Designing a nanobody against ribosomal protein bS16

The target was bS16, a protein of the small subunit of the bacterial ribosome.

Target sequence: MVVLRMKRMGRIRRPFYRISAMDKRSPRDGRVIEALGWFDPITTDPEKTINLKAGRIHYWLSVGAQPSETVAALFKKNGIDPKPGPHHAELVDSDKPVSMESAAE

Starting nanobody (VHH): QVQLVESGGGLVQAGASLRLSCAASGSLLNSKYPNMGWYRQAPGKQRELVAAILLSRGIPNYADSVKGRFTISRDRAKNMVYLQMNSLKPEDTAVYYCNFLLYESGRLISSWGQGTQVTVSS

Nothing here was measured: every structure and every outcome was predicted by computation. Residues are numbered sequentially along each chain, without an antibody numbering scheme.

The site centred on a target helix carrying G55, R56, Y59, W60, S62 and V63, followed by G64 in a loop. Around it lay the target's strand residues V2, D23, I33 and E34 and its helical residues P86, A89 and V92.

In the starting binder, CDR1 met the central helix, CDR2 reached the strands, and CDR3 spanned target Y59 and V92. Framework residues Y39 and L49 also made contact. Each round mutated the best design so far, called the reference, and was judged against it.

Round 1. With Y33L in CDR1 and I59P in CDR2, the design ranked far worse. Binder Y33 had hydrogen-bonded to the backbone of target I33 and lain against target I33, E34 and W60, while binder I59 had touched target M1, V2, D23 and I33. The variant could not be placed reliably. Leucine lacks tyrosine's hydroxyl and proline restricts the backbone, so either could have contributed.

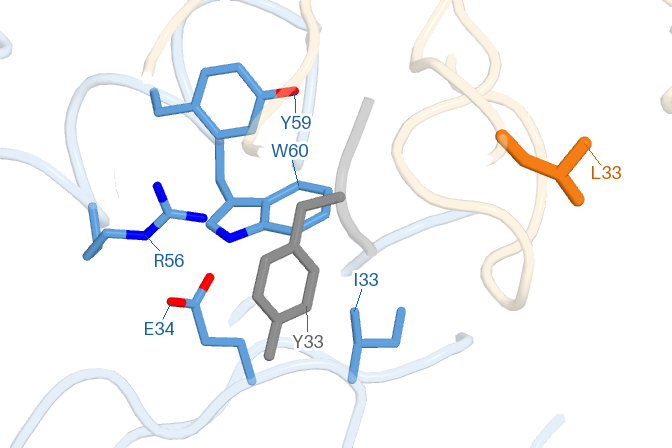
Y33L, overlaid on the earlier pose near target I33, E34 and W60, with the old side chain gray, the new one orange and target residues blue. Here and below, any dashes link polar atoms that lie close in one sampled model; the discussion ignores those that don't recur across predictions.

Round 2. Y33R, R57Y, I59Y and L102M made the nanobody much less likely to bind, by the model. Binder R57 had rested on target R31 and I33 and hydrogen-bonded to the backbone of target V32, whereas binder L102 had only grazed target Y59. No dependable complex emerged. A charge at position 33 or added bulk in CDR2 may have fitted poorly, but the effects could not be separated.

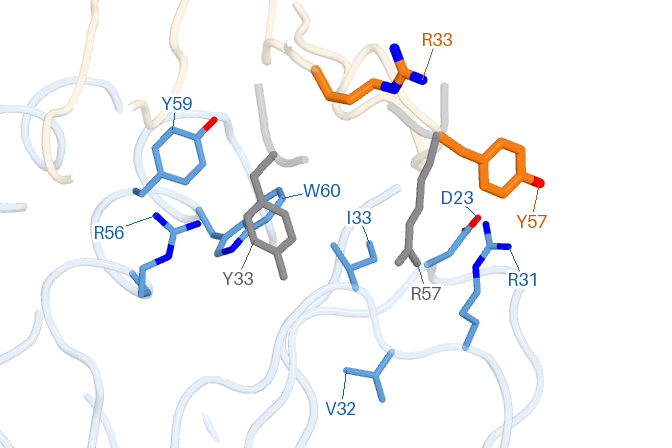
R57Y and Y33R, overlaid on the earlier pose near target R31, V32, I33 and W60.

Round 3. Y103L in CDR3 ranked about the same, and the reference was kept. Leucine touched target G55, R56, Y59 and V92 as tyrosine had, and its backbone still hydrogen-bonded to target R56. Only the bond to the backbone of target V92 disappeared. This suggested that nonpolar packing mattered more here than the hydroxyl.

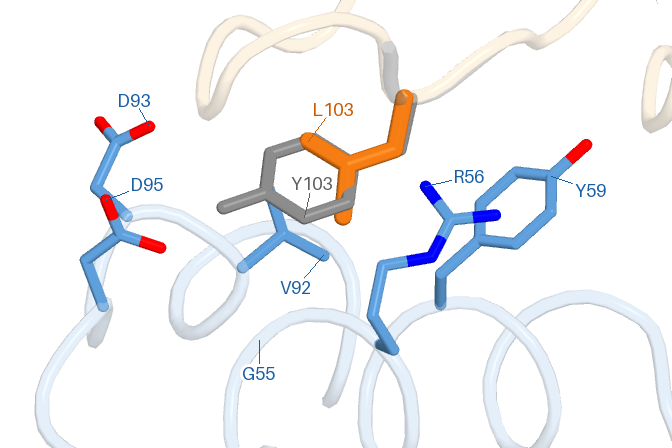
Y103L beside target G55, R56, Y59 and V92.

Round 4. R57D in CDR2 was expected to reduce affinity greatly. The binder's arginine had sat close to target R31, so reversing its charge might have seemed helpful, yet the model found no convincing pose. Aspartate is short and probably could not replace the packing of arginine's long chain against target I33. Nor can its side chain donate a hydrogen bond to the backbone of target V32.

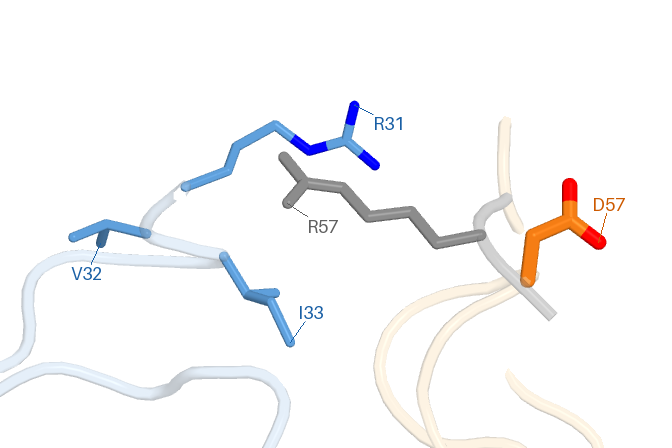
R57D, overlaid on the earlier pose near target R31, V32 and I33.

Round 5. The combination of A52I, R57Q, I59F and Y103L was predicted to bind far worse. Its position on the target was uncertain. Since Y103L alone had been neutral, suspicion fell on the CDR2 mutations. Binder A52 had sat against target V63, and binder I59 against the target's strands, so larger side chains may have crowded either spot.

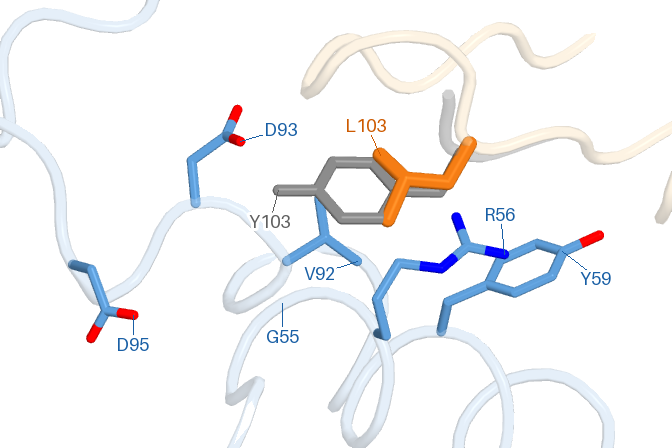
Y103L with target G55, R56, Y59 and V92.

Round 6. Y33S, R57N, I59V and Y103M together ranked far worse. No trustworthy pose was available to explain why. The first three mutations all shortened binder side chains that had touched target I33, so a plausible cause was that this hydrophobic residue lost much of its cover.

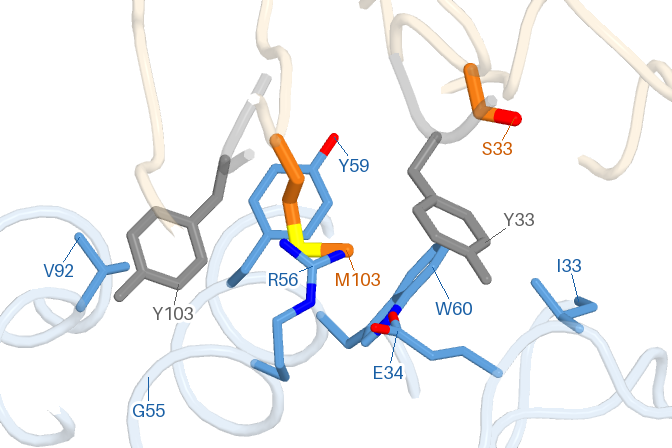
Y103M and Y33S, overlaid on the earlier pose near target I33, Y59, W60 and V92.

Round 7. With N35H, I59L, Y103L and E104D, the modelled interface improved, and this design became the reference. In CDR1, H35 kept a hydrogen bond to target Y59, though not the one from its own backbone, and extended its packing from target V63 to Y59 and W60. A ring suits such aromatic neighbours and may explain the gain, but N35H was not tested alone. Binder L59 held only target V2 and D23, binder L103 kept target R56, Y59 and V92, and binder D104 made no lasting contact. Elsewhere, binder N61 gained a hydrogen bond to the backbone of target G64. Binder R57 and P60 lost their bonds to the target backbone, and binder L54 left target I33.

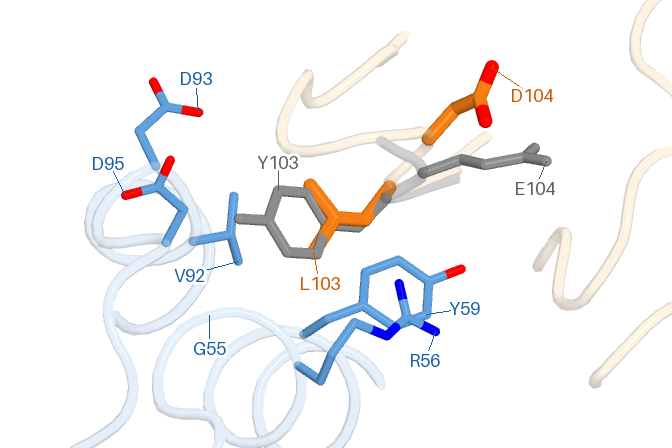
Y103L and E104D near target R56, Y59 and V92.

Round 8. N61P in CDR2 and L101Y in CDR3 left the design far less likely to bind, by the model. Binder N61 had hydrogen-bonded to the backbones of target V2 and G64, and binder L101 had held target Y59 through packing and a backbone hydrogen bond. The variant had no reliable pose. Proline cannot donate hydrogen bonds, and tyrosine may have been awkward beside target Y59.

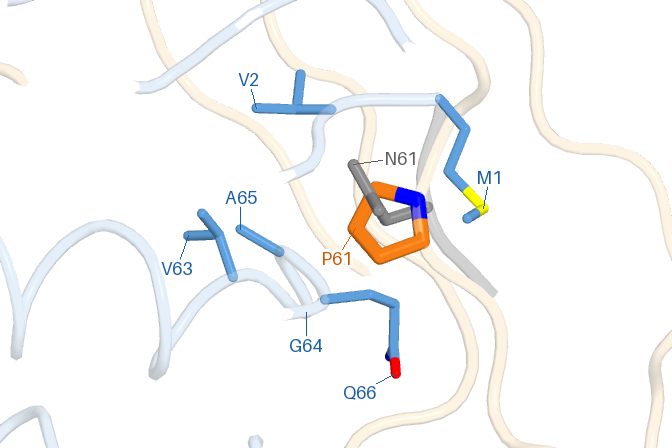
N61P, overlaid on the earlier pose near target M1, V2, V63 and G64.

Round 9. The variant carrying Y33M and R57L was predicted to bind better and became the reference. Binder M33 kept the contact with target E34 and its backbone bond to target Y59, but gave up target I33 and W60. Binder L57 lay against target I33 as arginine had, perhaps with the advantage of bringing no positive charge near target R31. Binder L108 also gained contact with target Y59, while binder L54 lost target W60.

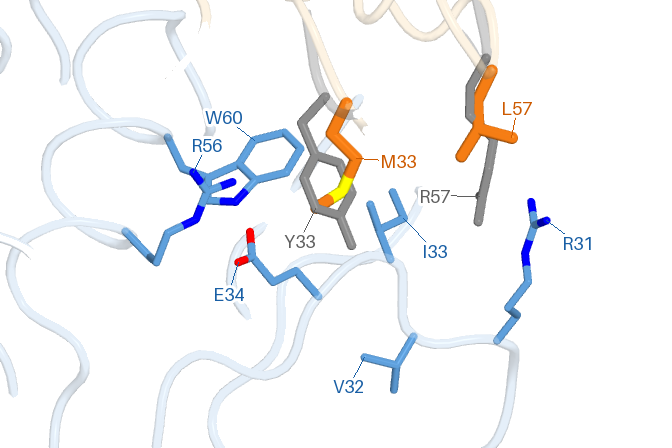
Y33M and R57L beside target R31, I33, E34 and W60.

Round 10. The reversion M33Y ranked worse. Tyrosine regained its hydrogen bond to the backbone of target I33 and its packing with target I33 and W60, and binder L54 returned to target W60. These added contacts did not explain the result. The single mutation nevertheless showed that the model preferred methionine in this background, and M33 stayed.

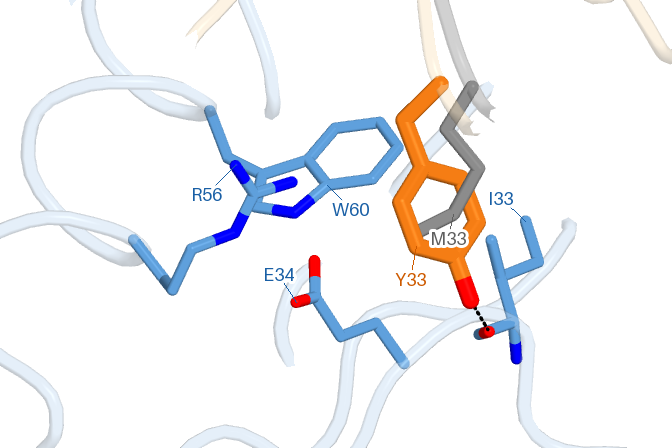
M33Y beside target I33, E34 and W60.

Round 11. P34A in CDR1 was expected to enhance affinity and was carried into the reference. Both proline and alanine only brushed target Y59. The differences appeared nearby, where binder M33 now reached target I33 and binder L54 met target W60. Removing the proline ring probably let the loop settle differently, an example of how a residue can act through its neighbours.

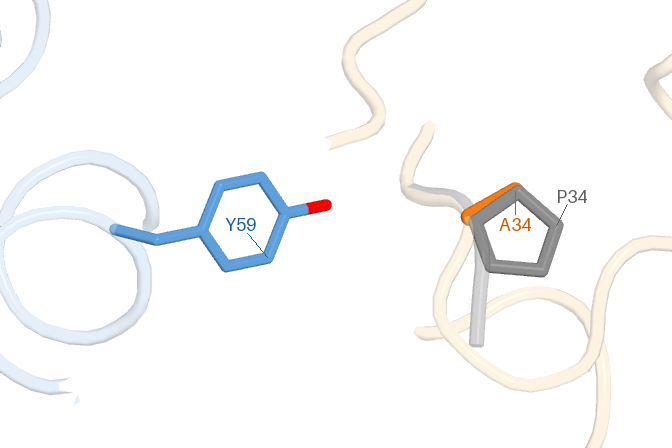
P34A beside target Y59.

Round 12. With A34F, L54V, L57F and L108I, predicted binding was far worse. In the reference, binder L54 had covered target W60, binder L57 target I33, and binder L108 target Y59, A89 and V92. The model could not settle on a complex for the variant. Reshaping these leucine contacts may have spoiled the fit, as may the large ring at position 34.

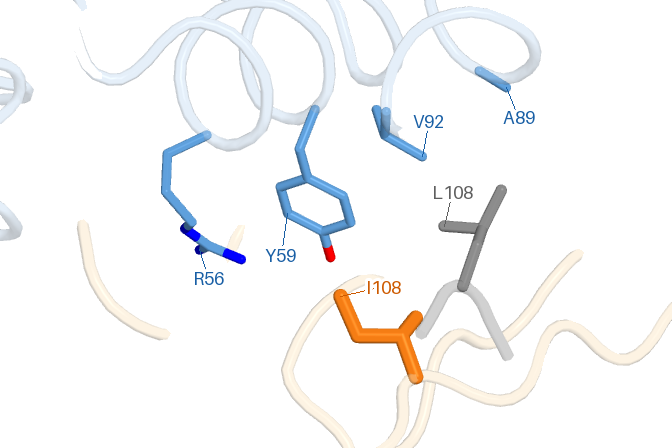
L108I, overlaid on the earlier pose near target Y59, A89 and V92.

Round 13. A52W and R107N ranked far worse. The variant lacked a credible pose. Binder R107 in CDR3 had made no persistent target contact, whereas binder A52 had lain directly against target V63. The likelier cause was therefore that tryptophan overfilled a space suited to a methyl group, consistent with round 5, though neither round isolated position 52.

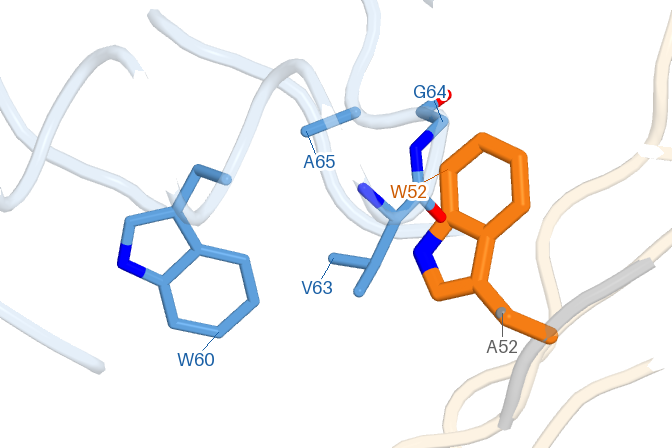
A52W, overlaid on the earlier pose near target W60, V63 and G64.

Round 14. Under P60I, L103V, R107Q and L108I, the modelled interface deteriorated sharply. Binder positions 60 and 107 still had little or no target contact. Binder V103 kept its backbone bond to target R56 but stopped packing against it, and binder I108 retained only target V92. Binder L101 lost its backbone bond to target Y59, binder L49 left target V63, and binder M33 shifted its packing from target I33 to Y59. New contacts with target P86 and M1 did not compensate. Valine and isoleucine branch close to the backbone and may have lacked leucine's reach.

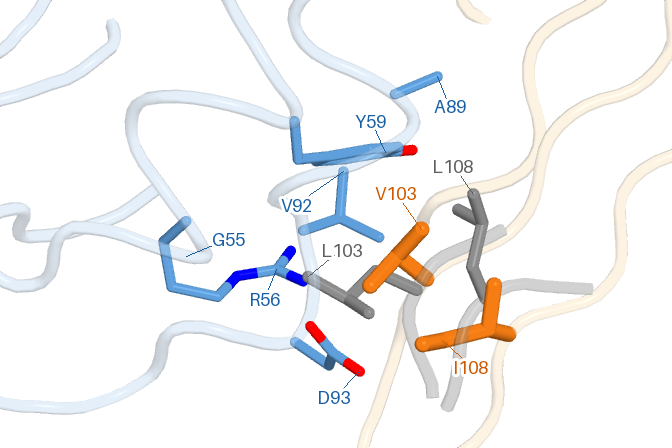
L103V and L108I beside target R56, Y59, A89 and V92.

Round 15. L103N alone was predicted to bind far worse. Asparagine still touched target R56, Y59 and V92 and kept the backbone bond to R56, so lost contacts were not the explanation. It resembles leucine in size but is polar. Taking its amide out of water to face target Y59 and V92 probably carried a cost that leucine and tyrosine largely avoided.

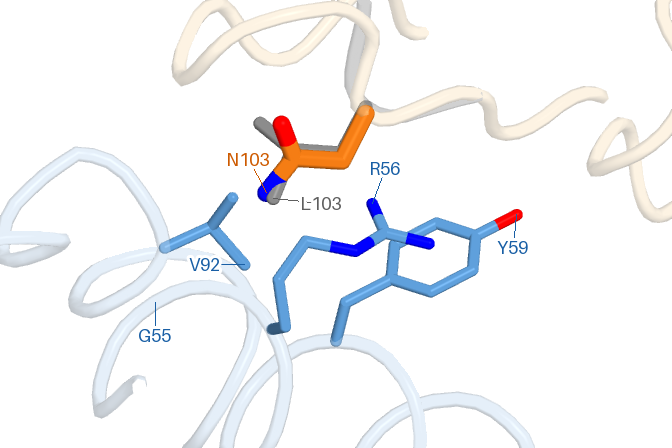
L103N beside target R56, Y59 and V92.

Round 16. L57I with L103Y was expected to reduce affinity. Binder Y103 recovered contact with target G55 and the bond to the backbone of target V92. However, binder I57 no longer held target I33, and binder L54 slipped off target W60. Because tyrosine and leucine had been interchangeable in round 3, L57I was the likelier cause, although the background had since changed.

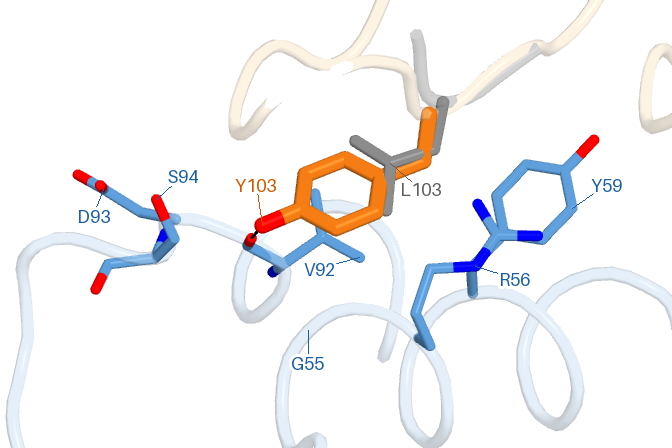
L103Y beside target G55, R56, Y59 and V92.

Round 17. L108V in CDR3 made binding much less likely, by the model. Leucine had bridged target Y59, A89 and V92, whereas valine reached only V92. This single mutation suggested that the side chain needed enough reach to span both helical parts of the site. Isoleucine had lost the same contacts in round 14.

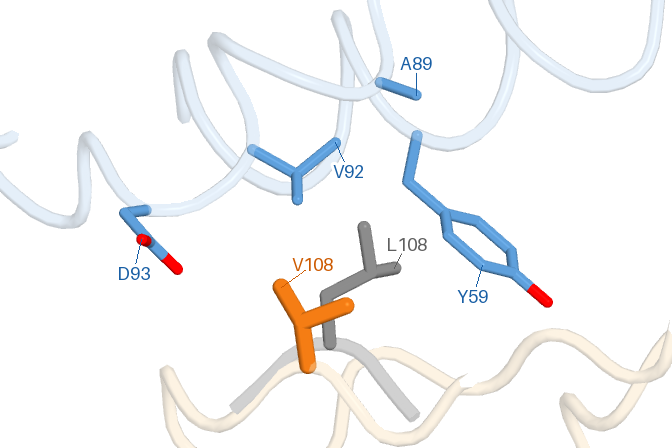
L108V beside target Y59, A89 and V92.

Round 18. The pair L103R and G106E ranked far worse. Binder R103 formed a salt bridge with target D93 and a hydrogen bond to the backbone of target V92, but lost its backbone bond to target R56 and brought a like charge close to it. Binder E106 found no stable partner. Binder L108 also lost target Y59 and A89, and binder L49 lost target V63. Repulsion and disturbed packing probably outweighed the new polar bonds.

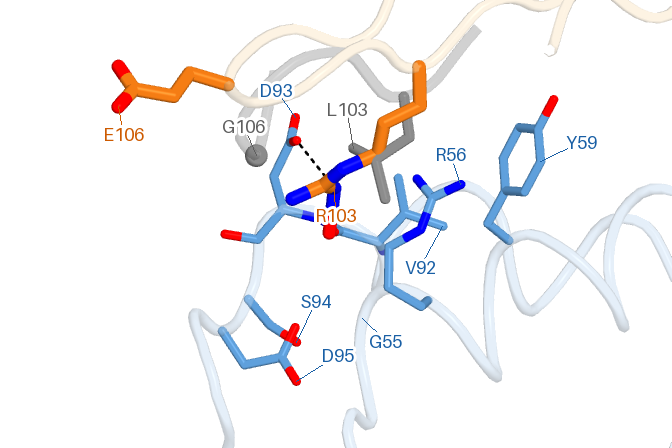
L103R and G106E near target R56, Y59, V92 and D93.

Round 19. With N61T and L101R, the modelled interface deteriorated. Binder T61 still touched target V2 and G64, but traded the hydrogen bonds to their backbones for one to that of target V63. Binder R101 kept target Y59, added packing with target V63 and hydrogen-bonded to target S62. Further contacts appeared at binder L49, L59 and P60, while binder L54 and L57 lost target W60 and I33, respectively. The losses may have outweighed the gains, but neither mutation could be singled out.

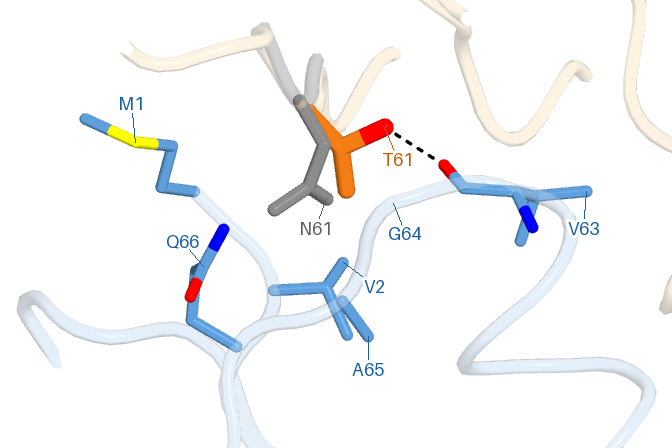
N61T beside target V2, V63 and G64.

The best design was the reference from round 11, carrying Y33M, P34A, N35H, R57L, I59L, Y103L and E104D. It ranked far better than the start, and its interface was predicted with confidence.

Final sequence: QVQLVESGGGLVQAGASLRLSCAASGSLLNSKMAHMGWYRQAPGKQRELVAAILLSLGLPNYADSVKGRFTISRDRAKNMVYLQMNSLKPEDTAVYYCNFLLLDSGRLISSWGQGTQVTVSS

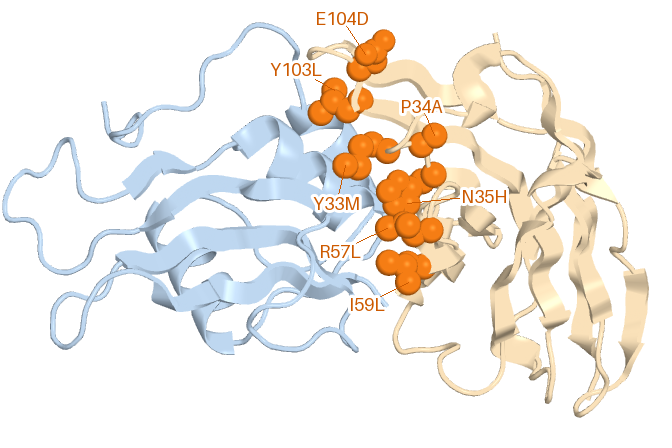
The whole final complex, with the target pale blue, the binder pale orange and side chains that differ from the start as orange spheres.

The predictions favored a largely nonpolar binder surface built around target Y59, which received hydrogen bonds from binder H35 and the backbones of binder M33 and L101. In CDR3, they favored leucine at 108 to span target Y59, A89 and V92, and leucine or possibly tyrosine at 103. In CDR1, single mutations supported methionine over tyrosine at 33 and alanine over proline at 34.

Support in CDR2 came mostly from combined mutations and was less certain. It pointed to a small residue at 52 against target V63, leucines at 54, 57 and 59 against target W60, I33 and V2, and asparagine at 61 to bond with the target backbone. Framework Y39 and L49 completed the interface but were never varied.

The predictions most clearly disfavored aspartate at binder position 57, a polar amide at 103 and the shorter valine at 108. More tentatively, they argued against bulk at 52, proline at 59 or 61, and a positive charge beside target R56. Extra hydrogen bonds or a salt bridge brought no predicted benefit in designs that also gave up hydrophobic packing.